Side-chain replacements in a minibinder against HypA

The target was the hydrogenase maturation factor HypA from a Dehalococcoidales bacterium, possibly just one domain of it: MHELEITRSLVKLALDEAEKANAKKLTSVNVVLGEMSGAVDDSVAFYFELMTKDTIGEGATINFRKVPMQAKCCNCGSIVNPKDVFWECEKCHSMDIEMISGKELYIESIEVD

The starting design was this 63-residue minibinder: RKIHFLPPFERNGVNYMLSVIVDENGEAWLFQSVDDDGEPEPVVPEKLTEEEALKKMREIANQ

The two are predicted to dock like this:
């Protein structure tokens, strides 16, 4: 599953960074998760718990900050709220619309002992 | 301790990673590393507040 591979990468990064900081324990991981990232927070949390057993991250809390999809008009720079229908800038009526947020998937911070 | 990150970014063909380490007293340092295996180095020599360090980290990434 995509969540399995995603979670494996997050766990590796969190543990590597905790070790670089000479931490004895990883206690929390804070993840930014865009709604268009392709990952479900509950699935990531499930795999995170399994993958951190017998590591310095066992028992660590994983937290998610969810980011909605946003887009902008490339013609005028106005923020466009996506809808079920054809995307068009309400200000200048351009159809040149670019997604600017919602694909995030990264560790924002960790807490260590 | 808390460690803040931004996603690595490329500038002029060089990969940067920025991090802010905040100690138990709320004092913070802003570090950068170049390419994946470079040693982290302080961006500025002085201690900062957590808020100042995070602001500077974001300013550098947005340059």

The binder's first strand lay alongside a target strand, with backbone hydrogen bonds from binder R1, I3 and F5 to target V112, I110 and E108, respectively. Binder K2 and H4 rested on the target strand, F5 also reached E17 on a target helix, and P7 sat against target Y106.

All structures and binding effects here were computed with a model, and none was measured. Each mutant was made from the best design so far, called the parent, and compared with it.

1. R1→M. Binder R1 lay against target V112 and hydrogen-bonded to the backbone of target A21. Of the parent and the mutant, neither was predicted to be the better binder, so the parent stayed. Methionine lost the A21 bond but kept the packing and backbone pairing with V112, which suggests that the A21 bond was dispensable.

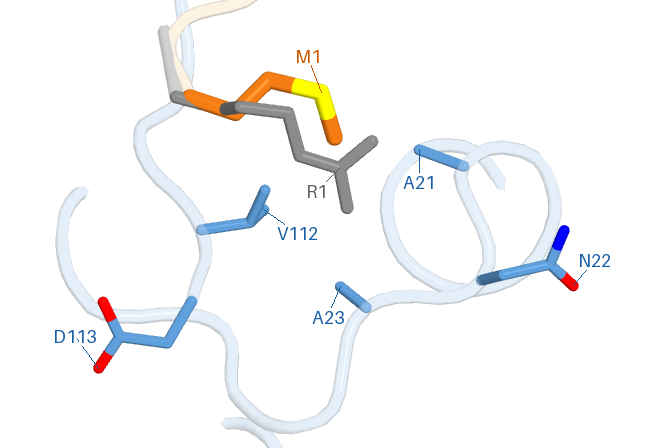
R1→M near target A21 and V112, with the old side chain in gray, the new one in orange and target residues in blue. Only one of the repeated predictions is pictured each time, with dashes for its possible hydrogen bonds; a bond that most other predictions lack is treated as absent in the text.

2. F5→M. The binder's phenylalanine touched target E17, I107, S109 and I110, between the helix and the strand. The replacement was predicted to enhance affinity, and this mutant became the parent. M5 kept the backbone bond to E108, gave up S109 and reached target L13, which binder M17 now touched too. A flexible, unbranched side chain probably fitted among L13, I107 and I110 better than a rigid ring did.

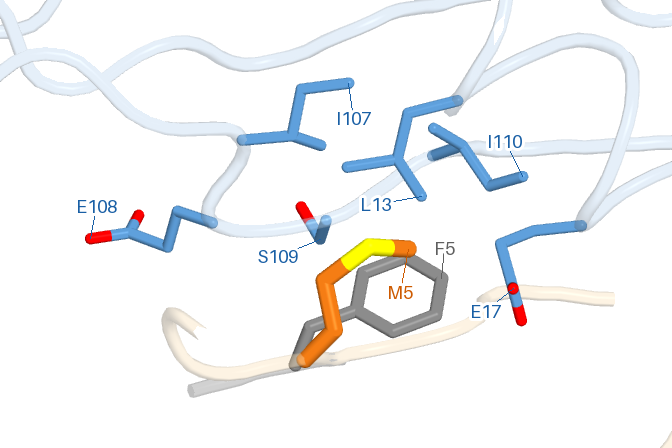
F5→M among target L13, E17, I107 and I110.

3. R1→W/H4→Q. In the parent, R1 contacted target A21 and V112, while H4 only grazed target E108 and S109. Basically, the pair pushed predicted binding far downward. The model could not place the mutant reliably, so there were no new contacts to interpret. A bulky indole may have been awkward at the end of the paired strand, but its effect could not be separated from that of the glutamine.

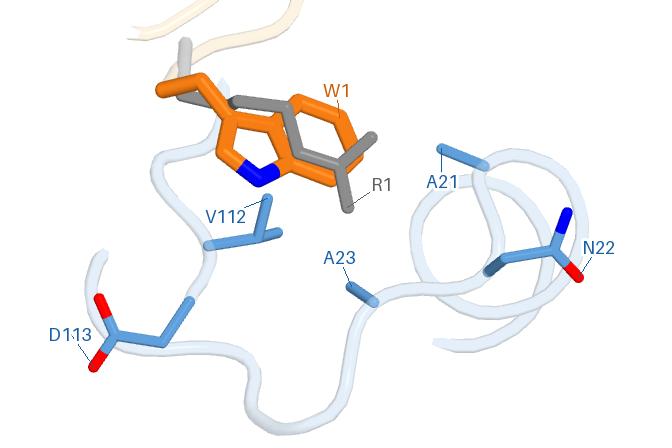
The R1→W replacement, with target A21, N22 and V112.

4. K2→P. Binder K2 lay across target S109 and E111. Of the two designs, the parent was the better predicted binder. Proline only brushed target I110 and E111, and binder R1 no longer packed against A21. Losing lysine's reach across the target strand was a likely cause, and proline is also generally a poor fit within a β-strand.

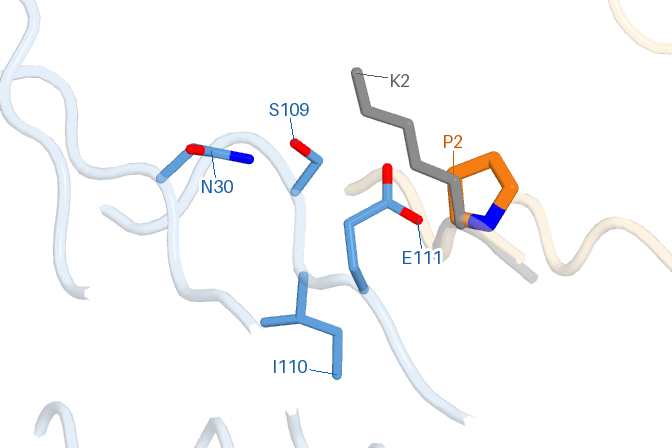
K2→P opposite target S109, I110 and E111.

5. K2→R/S33→R. K2 rested on target S109 and E111, whereas S33, on the binder's fourth strand, had no lasting contact with the target. The combination was affinity-neutral in the model and was not kept. R2 still lay on E111, so another long, positive side chain seemed acceptable there. R33 formed a salt bridge with target E17 but also pressed against the like-charged target K20, and binder M17 lost L13 and E17. These gains and losses may have cancelled.

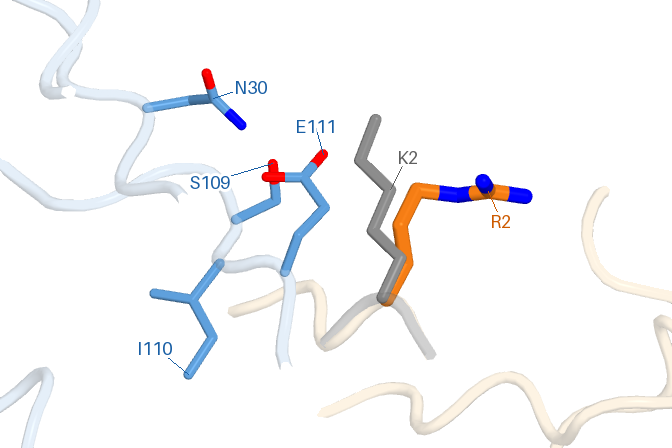
The K2→R replacement beside target S109 and E111.

6. R1→M/S33→R. The old R1 touched target A21 and V112, and S33 made no steady contact. Basically, predicted binding went nowhere, and the parent was retained. M1 again held V112 without A21. R33 again bridged to target E17 with K20 close by, while binder M17 came away from E17. As in mutant 1, methionine appeared to be an adequate stand-in at the start of the strand.

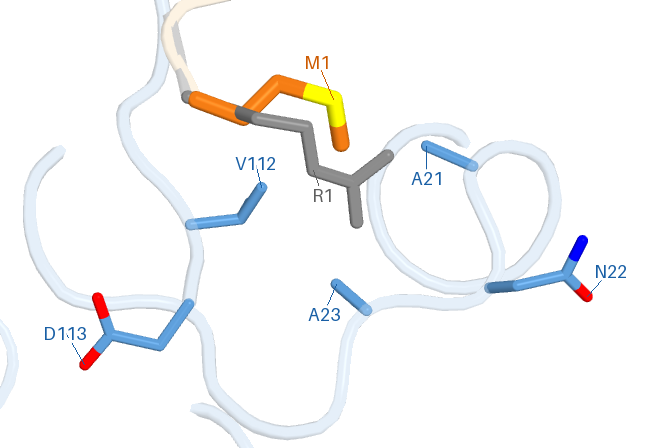
The R1→M replacement next to target A21 and V112.

7. L54→I. This leucine sat in the binder's helix and had no consistent contact with the target. Neither design came out ahead in predicted binding, so the parent remained. Isoleucine made no steady contact either, and a conservative swap away from the interface presumably had little to act on.

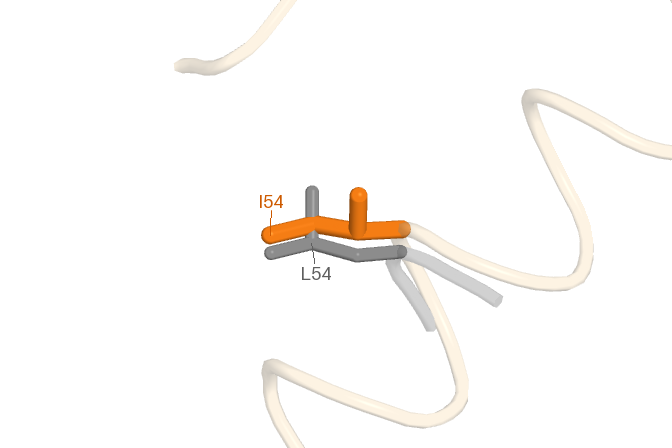
L54→I, with no target residue near enough to draw.

8. S33→R. Here the binder's serine, which did not regularly touch the target, was replaced by itself. The change was predicted to be affinity-neutral and was set aside. The arginine paired with target E17 and again sat near target K20. Repulsion from that lysine, together with the cost of taking charged groups out of water, could have offset the attraction. A new salt bridge on a surface of mixed charge need not bring a net gain.

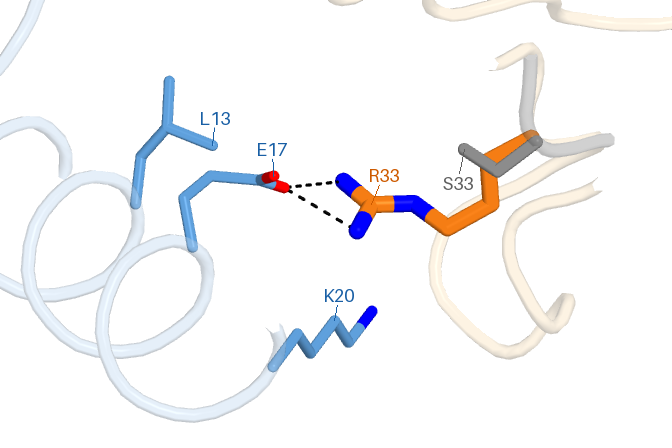
S33→R facing target L13, E17 and K20.

9. D37→S. The aspartate lay in a binder loop, without a stable target contact. Basically, the replacement left modelled binding where it was, and the parent carried on. Serine did not engage the target either, so the negative charge at this particular loop position seemed unimportant.

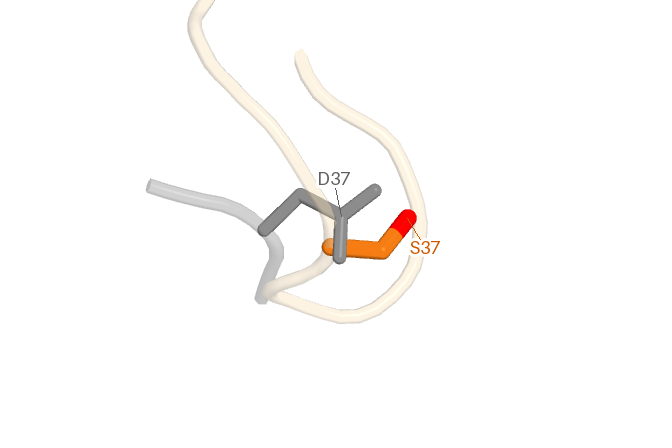
D37→S, with no target residue within drawing distance.

10. K2→A. This again replaced the binder lysine lying over target S109 and E111. Of the two, the parent was expected to bind better. Alanine just skimmed target I110, and R1 lost its packing on A21, as it had with proline. Since alanine lacks proline's backbone restrictions, the simplest reading of both mutants was that position 2 needed a long side chain, probably helped by a positive charge near E111.

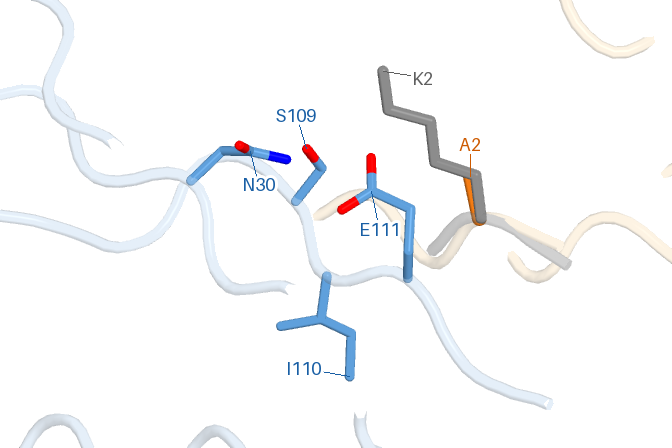
K2→A across from target S109, I110 and E111.

11. S33→R/D35→F. Neither binder S33 nor the nearby loop residue D35 had been in steady contact with the target. Together the replacements gave a large predicted gain in affinity, and the mutant became the parent. R33 bridged to target E17 and lay against K20, while F35 made only glancing contact with target L13. Elsewhere, binder D36 gained a salt bridge to target K12, despite approaching the like-charged target D16, and binder P40 settled against K20. Since S33→R alone had been neutral, D35→F appeared to make the difference, though it may have needed the arginine. The ring's own contact hardly explained so large a gain. More likely, the replacement helped seat the loop against the target helix.

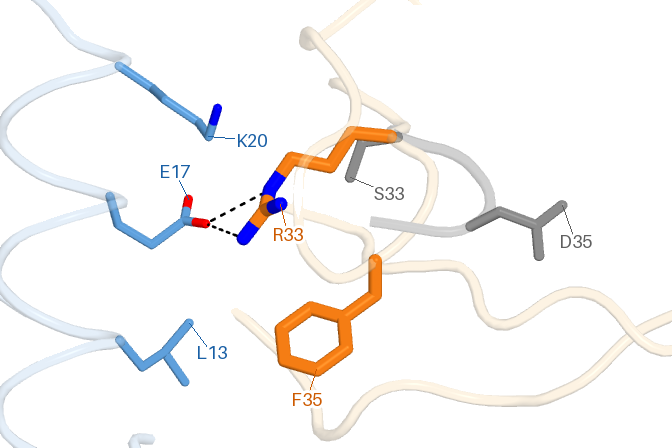
S33→R/D35→F alongside target L13, E17 and K20.

12. H4→N/M5→L. Binder H4 lightly touched target E108 and S109, and M5 nestled among target L13, E17, I107 and I110. Basically, this pair moved predicted binding downward, and it was dropped. N4 touched the same residues just as lightly. L5 kept the backbone bond but lost L13 and I110, and binder M17 lost E17. The contacts pointed to the shorter, branched leucine failing to span the site, although asparagine, which tends to disfavor strands, could have contributed.

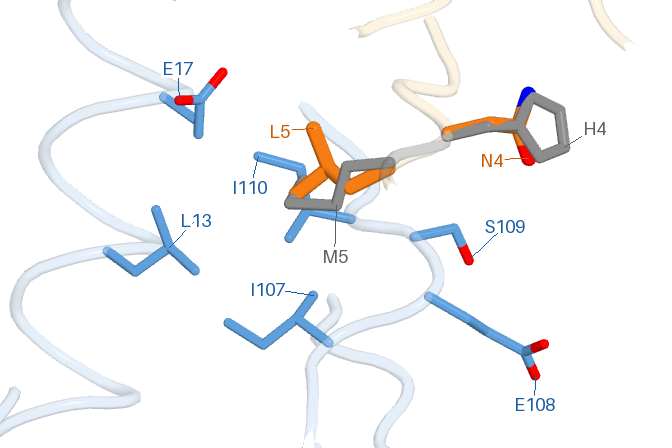
H4→N/M5→L with target L13, E17 and I107 through I110.

13. D36→V/E39→K. These acidic residues of the binder loop formed salt bridges, D36 with target K12 and E39 with target K20. Of the two designs, the parent was by far the better predicted binder. Neither new residue held a contact, R33 lost its bridge to target E17, and binder M17 lost L13 and E17. Removing one negative charge and reversing the other probably loosened the binder from the helix's lysines, but the share of each replacement was unknown.

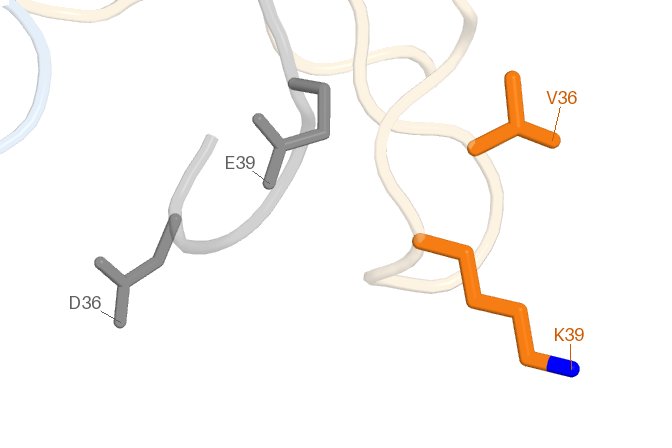
D36→V/E39→K, with the old binder laid onto the new pose and no target residue close enough to draw.

14. K2→D/R33→D. Binder K2 covered target S109 and E111, and R33 paired with target E17 while touching K20. The combination sharply reduced predicted affinity, and no dependable bound structure emerged. In the parent's arrangement, each aspartate would have faced a target glutamate, E111 or E17. Repulsion was therefore a plausible cause, as was the loss of length at position 2.

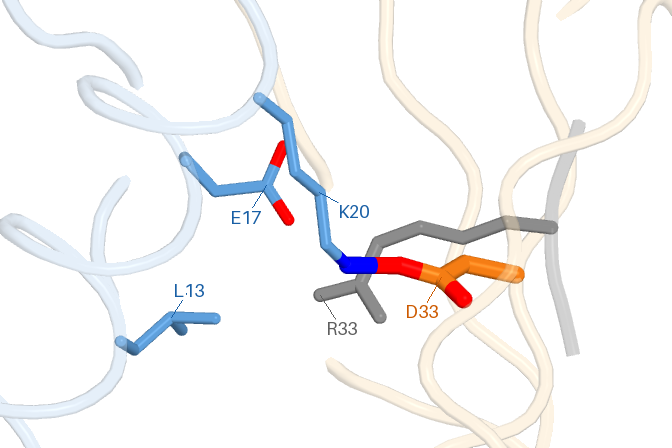
The R33→D replacement, with target L13, E17 and K20.

15. M5→F/D36→N. M5 spanned the site from target L13 to I110, and binder D36 bridged to target K12 near D16. Basically, the two sent modelled binding steeply downward. F5 returned to its original contacts, without L13. N36 lost the K12 bridge and only brushed target K20, from which binder P40 came away. Phenylalanine had already fared worse than methionine in the comparison at mutant 2, so the loss could not be assigned to the missing charge alone.

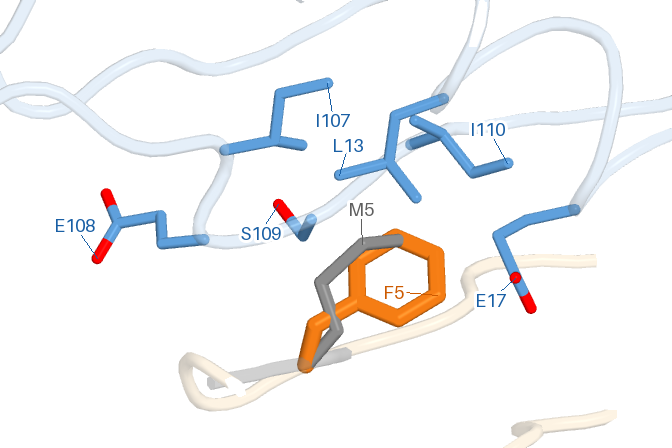
The M5→F replacement amid target L13, E17, I107 and I110.

16. M5→G/P40→F. M5 packed between the target's helix and strand, and binder P40 leaned on target K20. Of the two designs, the parent was strongly favored in predicted binding. The mutant's position on the target was too uncertain to read contacts from. Glycine would have emptied the hydrophobic site, and replacing proline could have reshaped the loop, so either or both might have been responsible.

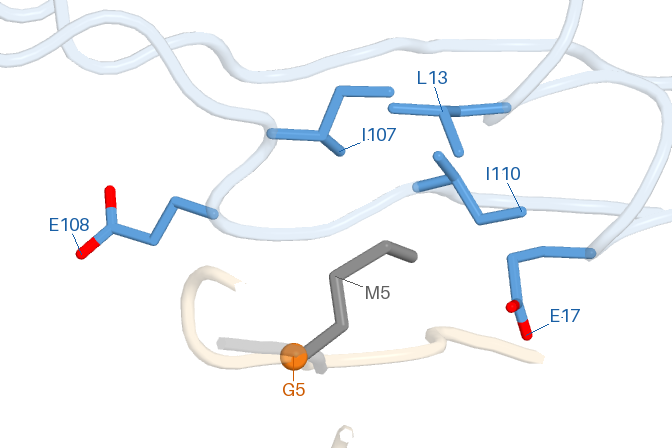
The M5→G replacement near target L13, I107 and I110.

17. R1→Y/H4→T. R1 bonded to the backbone of target A21 and lay on V112, while H4 was in marginal contact with target E108 and S109. The pair was heavily affinity-reducing in the model, which again found no trustworthy placement. This echoed mutant 3 and hinted that aromatic rings suited position 1 poorly. However, both mutants also replaced H4, which may have mattered more than its faint contacts implied.

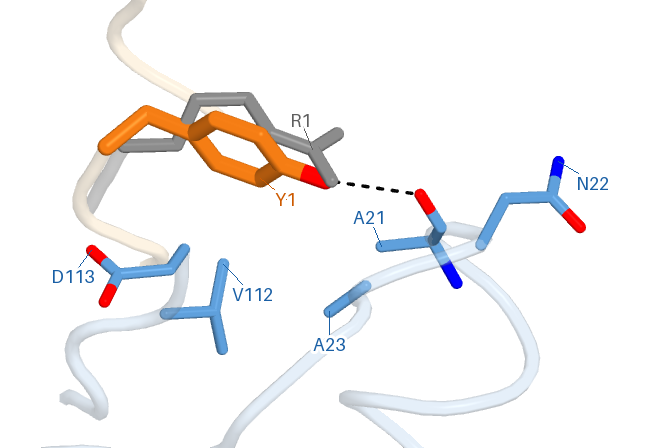
The R1→Y replacement by target A21, N22 and V112.

The best design overall was mutant 11, carrying F5→M/S33→R/D35→F. Its predicted binding was far better than that of the starting design, and its interface was modelled with confidence.

Its sequence was: RKIHMLPPFERNGVNYMLSVIVDENGEAWLFQRVFDDGEPEPVVPEKLTEEEALKKMREIANQ

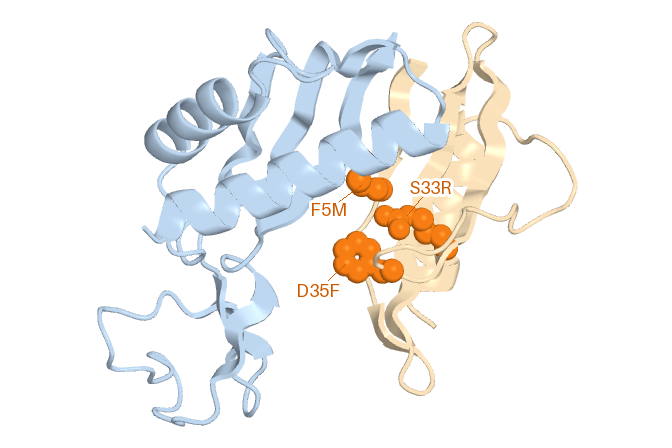
The final complex, with the target in pale blue, the binder in pale orange and the side chains that differ from the start as orange spheres.

For this target, the predictions favored a binder strand paired through positions 1, 3 and 5 with target V112, I110 and E108, with I3 on I110 and V112 and P7 on Y106. Position 1 accepted arginine or methionine. Position 2 did best with a long, positive side chain over target E111. At position 5, methionine was preferred, apparently because it reached target L13 as well as I107 and I110, with binder M17 also lying on L13 and E17.

Along the target helix, the predictions favored R33 together with F35, in an arrangement that matched binder R33 to target E17, D36 to K12 and E39 to K20, with P40 also against K20. The replacements tried at binder positions 37 and 54 made little difference.

The clearest things to avoid in the model were alanine or proline at position 2 and a return to phenylalanine at 5. The evidence came only from paired replacements for the other warnings: aromatics at 1, changes to H4, leucine or glycine at 5, aspartate at 2 or 33, phenylalanine at 40, and loss of the acidic side chains at 36 and 39.